Target, the KH-like domain of the GTPase Der from Brucella suis biovar 1: RRISTGRLNRWLEGVIAHQPPPAVSGRRLKVKYMTQVKTRPPGFVVSCSRPDAMPQSYVRYLINGLRETFDMPGVPIRLSLRTSD

Starting antibody Fv, numbered sequentially along each chain: VH: QITLKESGPTLVKPTQTLTLTCTFSGFSLSTKGTEVSWIRQPPGKALEWLASIRGSDKKLNNPSLKSRLTVTKDTSKNQVVLTMTNMDPVDTATYYCARLRNIDEPFFVTDIWGQGTLVTVSS VL: DIQMTQSPSSLSTSVGDRVTITCRASQDILDLLAWYQQKPGKAPKLLIYAADKLQSGVASRFSGSGSGTDFTFTISSLQPEDVATYFCQQYLNTPLTFGQGTKLEIK

The predicted pose of the binder on its target:
């Protein structure tokens, strides 16, 4: 099952407002948007300002939120990062 | 039919600036989801992405080239221009321009390549 | 930067044989991988995108598989016109990066 980009990004906006990414080396990490690129297993790409600085704990936070919100318990979810355009 | 053609000098001396023009037909950069890239291939070596430009003026450059690159466009003439400063013999390569097709936002795949132009940099 | 490593670097085989080429990414790129064919003196031609999707107009003997970091390109029955160098390329993130290539020859 594919989650629409609109639903993903409305969810993402709320998640970031509740728990923004931490500052790393004195600079803020900005998460721009998310899209789903595959379904078996579900695979997502997050566009952000500094992919190489994103903490693994925040990546897990996003994955757990996806699993909970979109009812995917026990589903292996892959999340990859890219530099925002 | 979509075509792209690279034009410009084929021989450049070290330290000179290279200017290449990509002239294309069968598509327009003003069309949403369209991107043109410059890619080079040194003789016998791997392809190297240089730069991309979209109709929105969004530009992406390979950071390994340390701001030597400028890419510009003239949408009305269906042209994209690459400028590369301080040429060196290691920059000898075949230079391609290519159209990229949007698969899913924001991902583009290179689907149509120009025939390429060999640029030799020699002292 | 995402490194793409191909294996083998060269391959010599017979017409009609099955050909397998592998590509490994230095990080998870999901299925954001393309395969290109480059004949001597010619520009690359897109064969496969999204790891396993055949580009329009490409012969069905070409196929791709894999996800994540490990990808495979297959020619089911080698034809004489398939003499070329084959490249993988990731398009998850910039800089866009290519494998070193696999040169395929016929015995």
């Amino acid at each position: 099952r594919r989650i629409s980009t609109g639903r993903l990004n409305r969810w993402l906006e709320g998640v970031i407002a509740h728990q923004p990414p931490p500052a790393v080396s004195g600079r803020r990490l900005k998460v721009k948007y998310m899209t789903q690129v595959k379904t078996r297993p579900p695979g997502f790409v997050v566009s952000c300002s500094r992919p190489d600085a994103m903490p693994q704990s925040y990546v897990r936070y996003l994955i757990n939120g996806l699993r909970e919100t979109f009812d995917m318990p026990g589903v292996p979810i892959r999340l990859s990062l890219r530099t925002s355009d | 039919q979509i075509t792209l053609k690279e034009s410009g000098p084929t021989l450049v001396k070290p330290t000179q600036t290279l200017t290449l023009t990509c002239t294309f037909s069968g598509f327009s950069l003003s069309t949403k989801g369209t991107e043109v890239s410059w890619i080079r291939q040194p003789p016998g070596k791997a392809l190297e992405w240089l730069a991309s430009i979209r109709g929105s003026d969004k530009k992406l450059n390979n950071p390994s080239l340390k701001s030597r690159l400028t890419v510009t466009k003239d949408t009305s003439k269906n042209q994209v221009v690459l400028t590369m400063t301080n040429m060196d013999p290691v920059d000898t390569a075949t230079y391609y321009c290519a159209r990229l097709r949007n698969i899913d936002e924001p991902f583009f795949v290179t689907d149509i390549w120009g025939q390429g132009t060999l640029v030799t940099v020699s002292s | 930067d995402i490194q793409m490593t191909q294996s083998p670097s060269s391959l010599s085989t017979s017409v009609g044989d099955r050909v397998t080429i592998t590509c490994r990414a230095s990080q998870d790129i999901l299925d954001l991988l393309a395969w290109y064919q480059q004949k001597p003196g010619k520009a690359p031609k897109l064969l496969i995108y999204a790891a396993d999707k055949l580009q329009s107009g490409v012969a069905s003997r070409f196929s791709g598989s894999g996800s994540g970091t490990d990808f495979t390109f297959t020619i089911s029955s080698l034809q004489p016109e398939d003499v070329a160098t084959y490249f993988c390329q990731q398009y998850l993130n910039t800089p866009l990066t290519f494998g070193q290539g696999t040169k395929l020859e016929i015995k």

All structures and binding outcomes here are computed predictions, untested by experiment.

## Design 1

Heavy-chain D104Q with light-chain L30S and D31V leaves predicted binding about the same. Light-chain Leu30 lies across target Val37, Lys38, Gly43, Arg78 and Ser80, a patch the smaller serine only grazes. Light-chain Val31 adds packing against target Val37, which may compensate, while heavy-chain Gln104 finds no lasting partner. The starting design remains the parent.

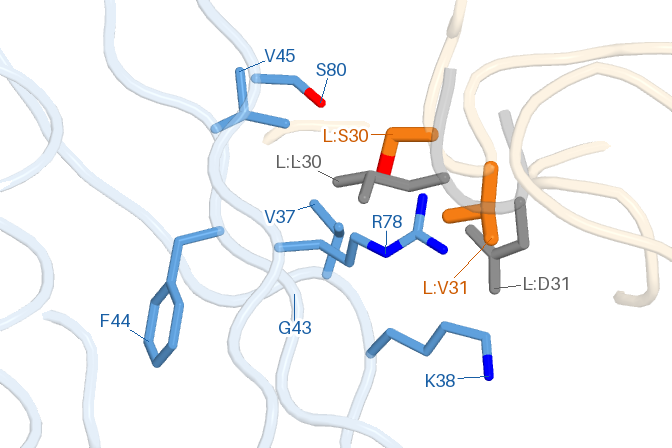
Light-chain L30S and D31V near target Val37, Lys38 and Ser80, with old side chains gray, new ones orange and target residues blue. Here and below, any dashes link polar atoms that lie close in one sampled model; a bond that most other predictions lack is treated as absent in the text.

## Design 2

Light-chain D28W and L30M are predicted to diminish binding. In the parent, the light-chain Asp28 backbone hydrogen-bonds to target Ser80, at the patch covered by light-chain Leu30. The larger replacements may fit poorly, but the modelled complex is too uncertain to show this.

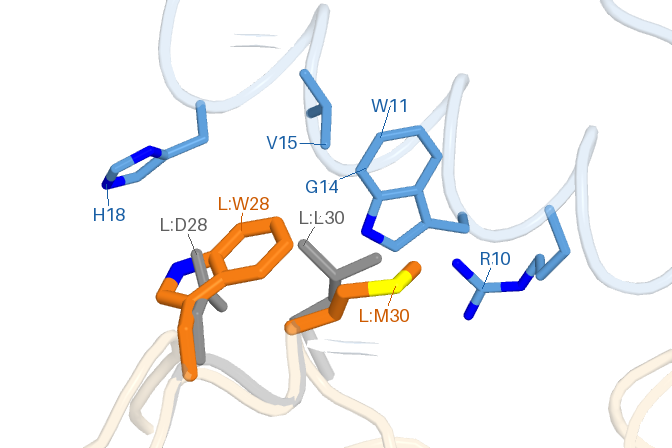
Light-chain L30M and D28W with target Arg10, Trp11 and His18, the parent superimposed on the new pose.

## Design 3

With heavy-chain E105N and P106R, predicted binding is essentially unchanged. Where the glutamate hardly met the target, asparagine hydrogen-bonds to target Thr5, Thr35 and the Gln36 backbone. The arginine keeps proline's packing against target Tyr33 and adds a backbone hydrogen bond to target Arg82. Light-chain Leu92 loses its own bond to that residue, perhaps offsetting the gains. Neither mutation is kept.

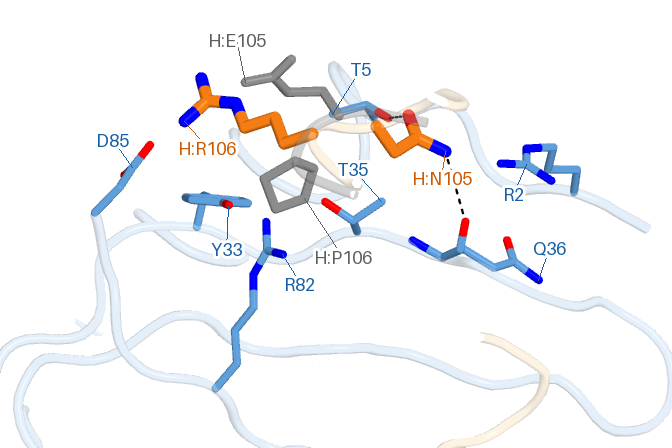
Heavy-chain E105N and P106R beside target Thr5, Tyr33, Thr35 and Arg82.

## Design 4

Heavy-chain K58H and E105Y with light-chain L92E are strongly disfavored by the calculation. No reliable pose emerges, so only the parent offers clues. There, heavy-chain Lys58 hydrogen-bonds to the target Asp85 backbone, and light-chain Leu92 rests on target Val45 and Ser80. Putting a charge against that valine could be costly.

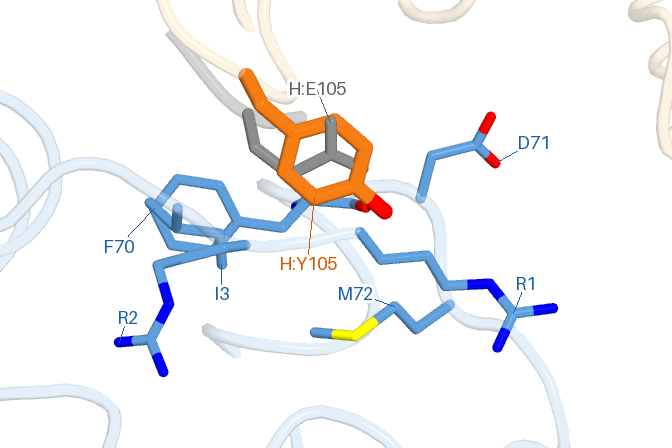
Heavy-chain E105Y with target Arg2, Phe70 and Met72, the parent overlaid on the new pose.

## Design 5

Heavy-chain P106R and F107I plus light-chain D31E make little difference to predicted binding, and the parent stays. Heavy-chain Ile107 keeps phenylalanine's hydrophobic contacts with target Val37 and Val45, and heavy-chain Arg106 hydrogen-bonds to target Tyr33 and Arg82. Light-chain Glu31 gains a salt bridge to target Arg78, but light-chain Asp28 and Leu30 lose contacts, suggesting an even trade.

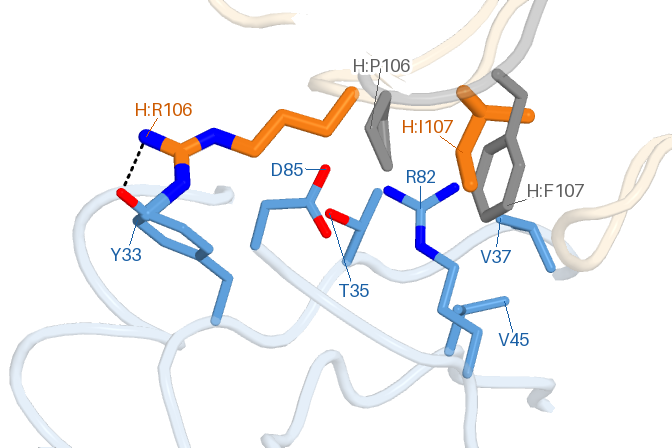
Heavy-chain F107I and P106R among target Tyr33, Val37, Val45 and Arg82.

## Design 6

Predicted binding is weaker with heavy-chain E105L and light-chain D31M and N93S. The parent's light-chain Asp31 touches target Lys38, while light-chain Asn93 lies against target Arg82 and bonds to the target Thr83 backbone. These contacts may suffer, though the new placement is too doubtful to tell.

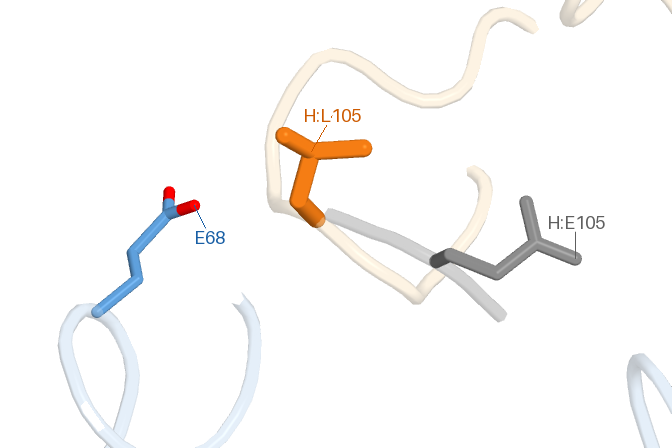
Heavy-chain E105L with target Glu68, the parent superimposed on the new pose.

## Design 7

Heavy-chain P106Q and F107D are predicted to diminish binding sharply. The antibody cannot be placed reliably, but the parent's heavy-chain Phe107 sits on target Val37 and Val45. An aspartate there would have to shed water to face nonpolar side chains, a plausible penalty that cannot be separated from the glutamine's effect.

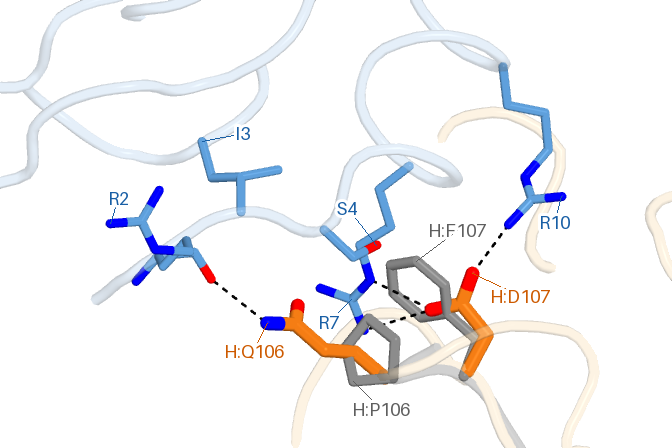
Heavy-chain F107D and P106Q with target Arg2, Arg7 and Arg10, the parent overlaid on the new pose.

## Design 8

The calculation disfavors heavy-chain D104Y and P106R combined with light-chain N93T. The parent's heavy-chain Asp104 only brushes target Arg2, and P106R was tolerated in designs 3 and 5. With the new pose uncertain, the contacts do not explain the loss.

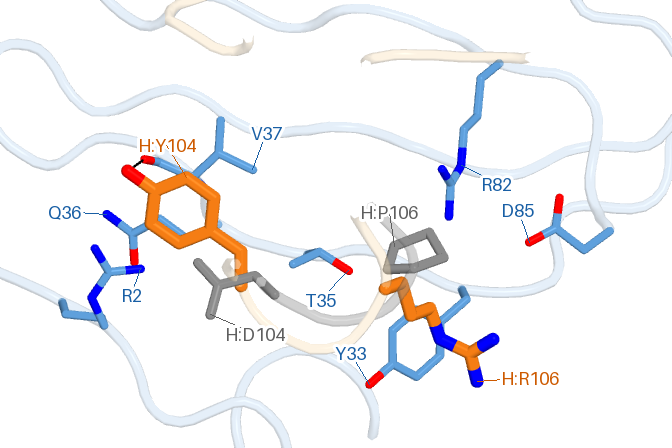
Heavy-chain P106R and D104Y near target Arg2, Tyr33, Val37 and Arg82.

## Design 9

Heavy-chain P106R and F107I with light-chain N93T leave predicted binding level with the parent, which is retained. Light-chain Thr93 reproduces asparagine's contacts with target Arg82 and Thr83, so another small polar residue can apparently serve. Heavy-chain Arg106 again bonds through its backbone to target Arg82, and heavy-chain Ile107 settles against target Thr35 and Val45.

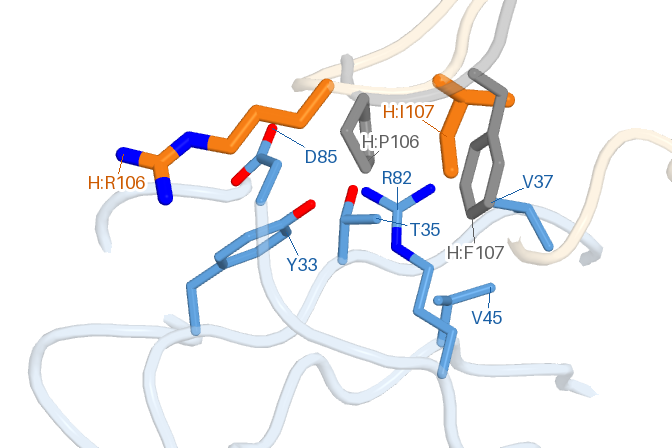
Heavy-chain F107I and P106R beside target Tyr33, Thr35, Val45 and Arg82.

## Design 10

With heavy-chain F107L and light-chain N93S, predicted binding is much weaker. There is no trustworthy pose to inspect. Leucine might fit target Val37 and Val45 less well than phenylalanine or isoleucine does. However, N93S also appeared in the disfavored design 6, so either mutation could be responsible.

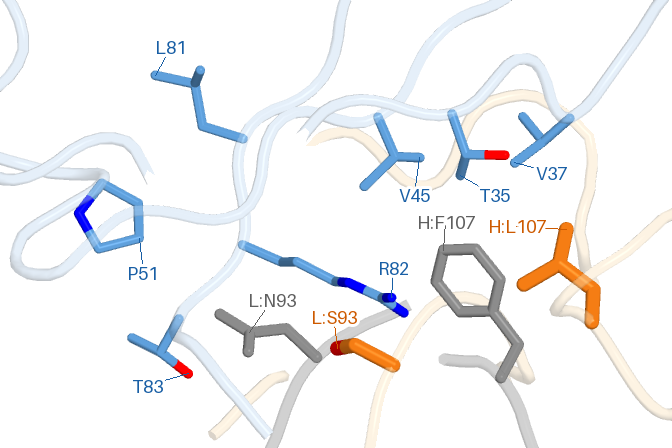
Heavy-chain F107L and light-chain N93S near target Val37, Val45, Arg82 and Thr83.

## Design 11

Heavy-chain E105D, P106R and F107I are predicted to boost binding, and this design becomes the parent. Unlike the longer glutamate, heavy-chain Asp105 packs against and hydrogen-bonds to target Thr5. Heavy-chain Arg106 engages target Tyr33 and Arg82, while heavy-chain Ile107 spans target Thr35, Val37 and Val45.

Designs 5 and 9 carried the same arginine and isoleucine without a gain. That points toward the aspartate, although their light-chain mutations prevent a clean comparison.

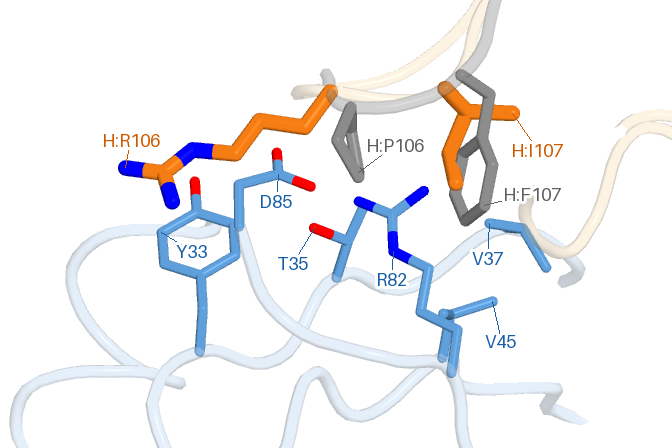
Heavy-chain F107I and P106R with target Tyr33, Thr35, Val37, Val45 and Arg82.

## Design 12

Heavy-chain R106M with light-chain L92I and N93Q makes predicted binding far weaker. In the parent, heavy-chain Arg106 and light-chain Asn93 both contact target Arg82, and light-chain Leu92 covers target Val45 and Ser80. Reshaping all three may disrupt this cluster, but the model gives no dependable arrangement to check.

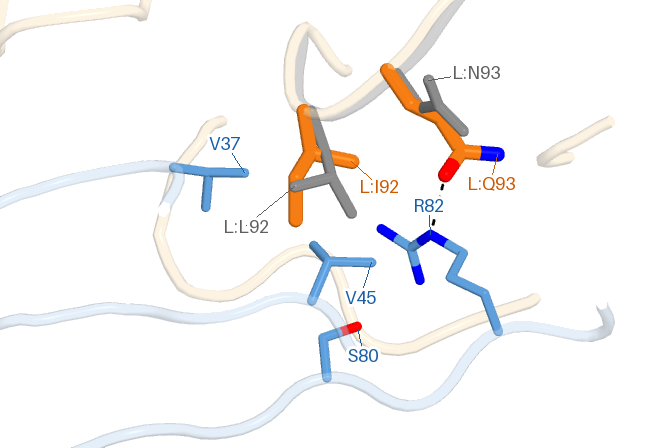
Light-chain L92I and N93Q with target Val45, Ser80 and Arg82, the parent superimposed on the new pose.

## Design 13

Heavy-chain D104Y with light-chain L30I and Q55E is favored by the calculation, and all three carry forward. Light-chain Leu30 reaches only target Arg78 and Ser80 in the parent, whereas isoleucine also covers target Val37, Lys38, Gly43 and Phe44. Its branching, closer to the backbone, may suit this strand surface.

Heavy-chain Tyr104 trades a salt bridge with target Arg2 for packing and bonds to the target Val37 backbone, while heavy-chain Asp105 switches from target Thr5 to Tyr33. Light-chain Glu55 makes no persistent contact and may be a passenger.

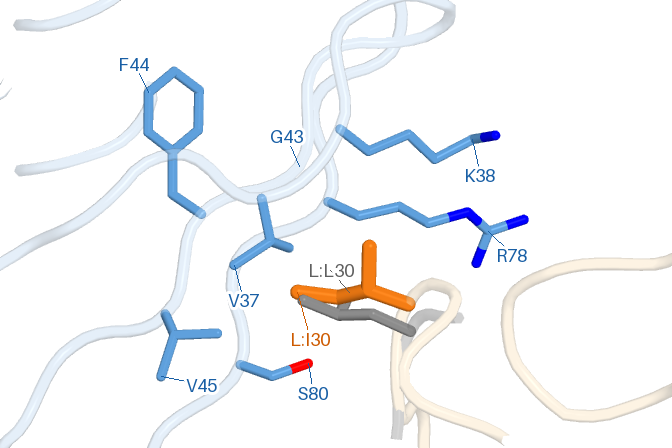
Light-chain L30I against target Val37, Lys38, Gly43, Phe44 and Ser80.

## Design 14

Heavy-chain Y104D, D105I and R106M are predicted to diminish binding greatly. The restored aspartate regains its salt bridge to target Arg2 but gives up tyrosine's contacts with target Val37. The isoleucine touches target Thr5, yet its side chain cannot replace the lost hydrogen bond to target Tyr33. The methionine keeps arginine's contacts except that with target Asp85. Lost hydrogen bonding along this CDR-H3 loop probably contributes.

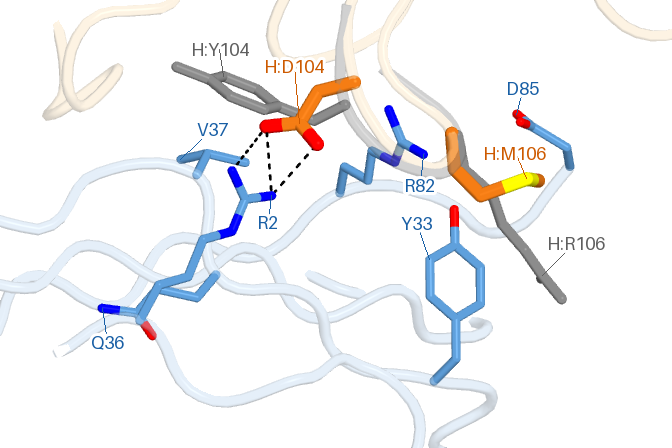
Heavy-chain R106M and Y104D near target Arg2, Tyr33, Val37 and Asp85.

## Design 15

Predicted binding is stronger with heavy-chain Y104Q and light-chain D28Y, giving a new parent. Heavy-chain Gln104, whose amide can both donate and accept hydrogen bonds, engages target Thr35 and the Gln36 backbone while staying against target Val37. Heavy-chain Asp105 returns to target Thr5. Light-chain Tyr28 replaces a salt bridge to target Arg78 with packing and keeps its backbone bond to target Ser80.

Either mutation may drive the gain. The same glutamine found no partner in design 1, so its role seems to depend on its neighbors.

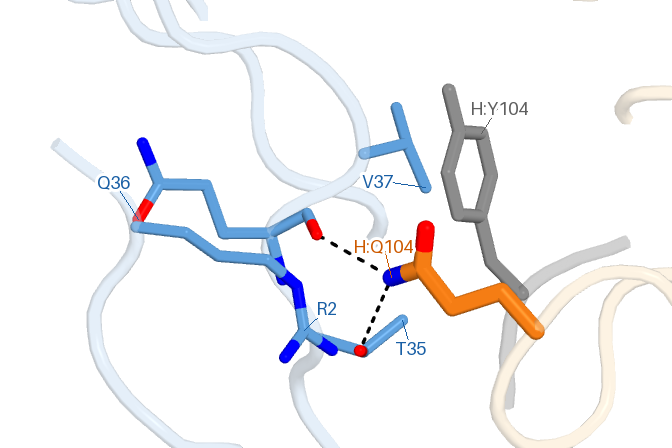
Heavy-chain Y104Q beside target Arg2, Thr35, Gln36 and Val37.

## Design 16

Heavy-chain T34D and R106G with light-chain I30L are disfavored by the calculation. Heavy-chain Gly106 retains the backbone bond to target Arg82 but has no side chain to lay against target Tyr33, and it may loosen the loop. Light-chain Leu30 exchanges contact with target Lys38 for Arg78, and heavy-chain Asp34 stays clear of the target. The lost packing is a plausible cause, though no mutation is isolated.

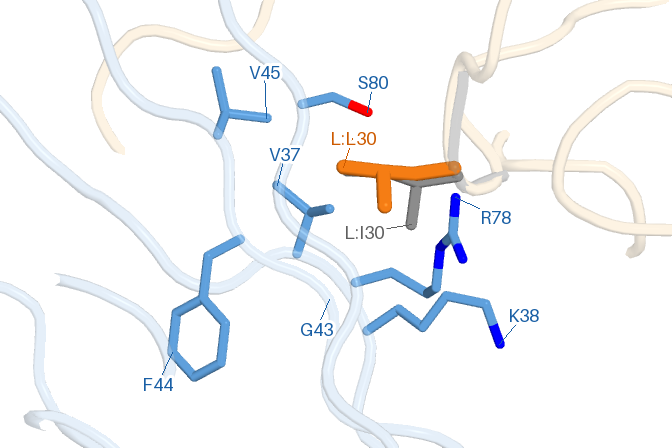
Light-chain I30L among target Val37, Lys38, Phe44 and Arg78.

## What the target wants

Design 15 is the best overall, with a confidently modelled interface and far stronger predicted binding than the start. It carries heavy-chain D104Q, E105D, P106R and F107I, and light-chain D28Y, L30I and Q55E.

Final sequence: VH: QITLKESGPTLVKPTQTLTLTCTFSGFSLSTKGTEVSWIRQPPGKALEWLASIRGSDKKLNNPSLKSRLTVTKDTSKNQVVLTMTNMDPVDTATYYCARLRNIQDRIFVTDIWGQGTLVTVSS VL: DIQMTQSPSSLSTSVGDRVTITCRASQYIIDLLAWYQQKPGKAPKLLIYAADKLESGVASRFSGSGSGTDFTFTISSLQPEDVATYFCQQYLNTPLTFGQGTKLEIK

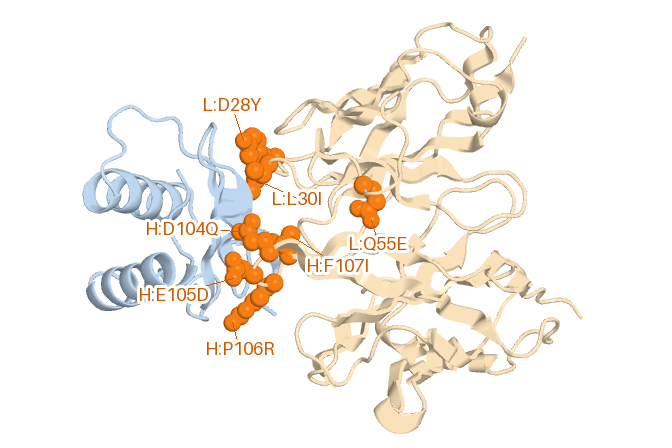
The whole final complex, with the target pale blue, the binder pale orange and side chains that differ from the start as orange spheres.

The predictions favor hydrophobic cover for the target strands around Val37, Val45 and Ser80, supplied by heavy-chain Ile107 and light-chain Ile30, Leu32 and Leu92. Beside this core they favor hydrogen bonding, from heavy-chain Gln104 to target Thr35 and Gln36, and from the short heavy-chain Asp105 to target Thr5. That aspartate also pairs with target Arg2.

The favored design uses large side chains, heavy-chain Arg106 and light-chain Tyr28, to pack against target Tyr33 and Arg78 respectively. It retains the small polar light-chain Asn93 at target Arg82 and Thr83, and the basic heavy-chain Arg54 and Lys58 at target Asp85.

The calculations argue against bulky hydrophobic residues at heavy-chain 105, glycine, glutamine or methionine at 106, and aspartate or leucine at 107. They also disfavor glutamate or isoleucine at light-chain 92, and serine or glutamine at 93. Every design changed several residues, so these predicted preferences describe combinations and may not hold for single mutations.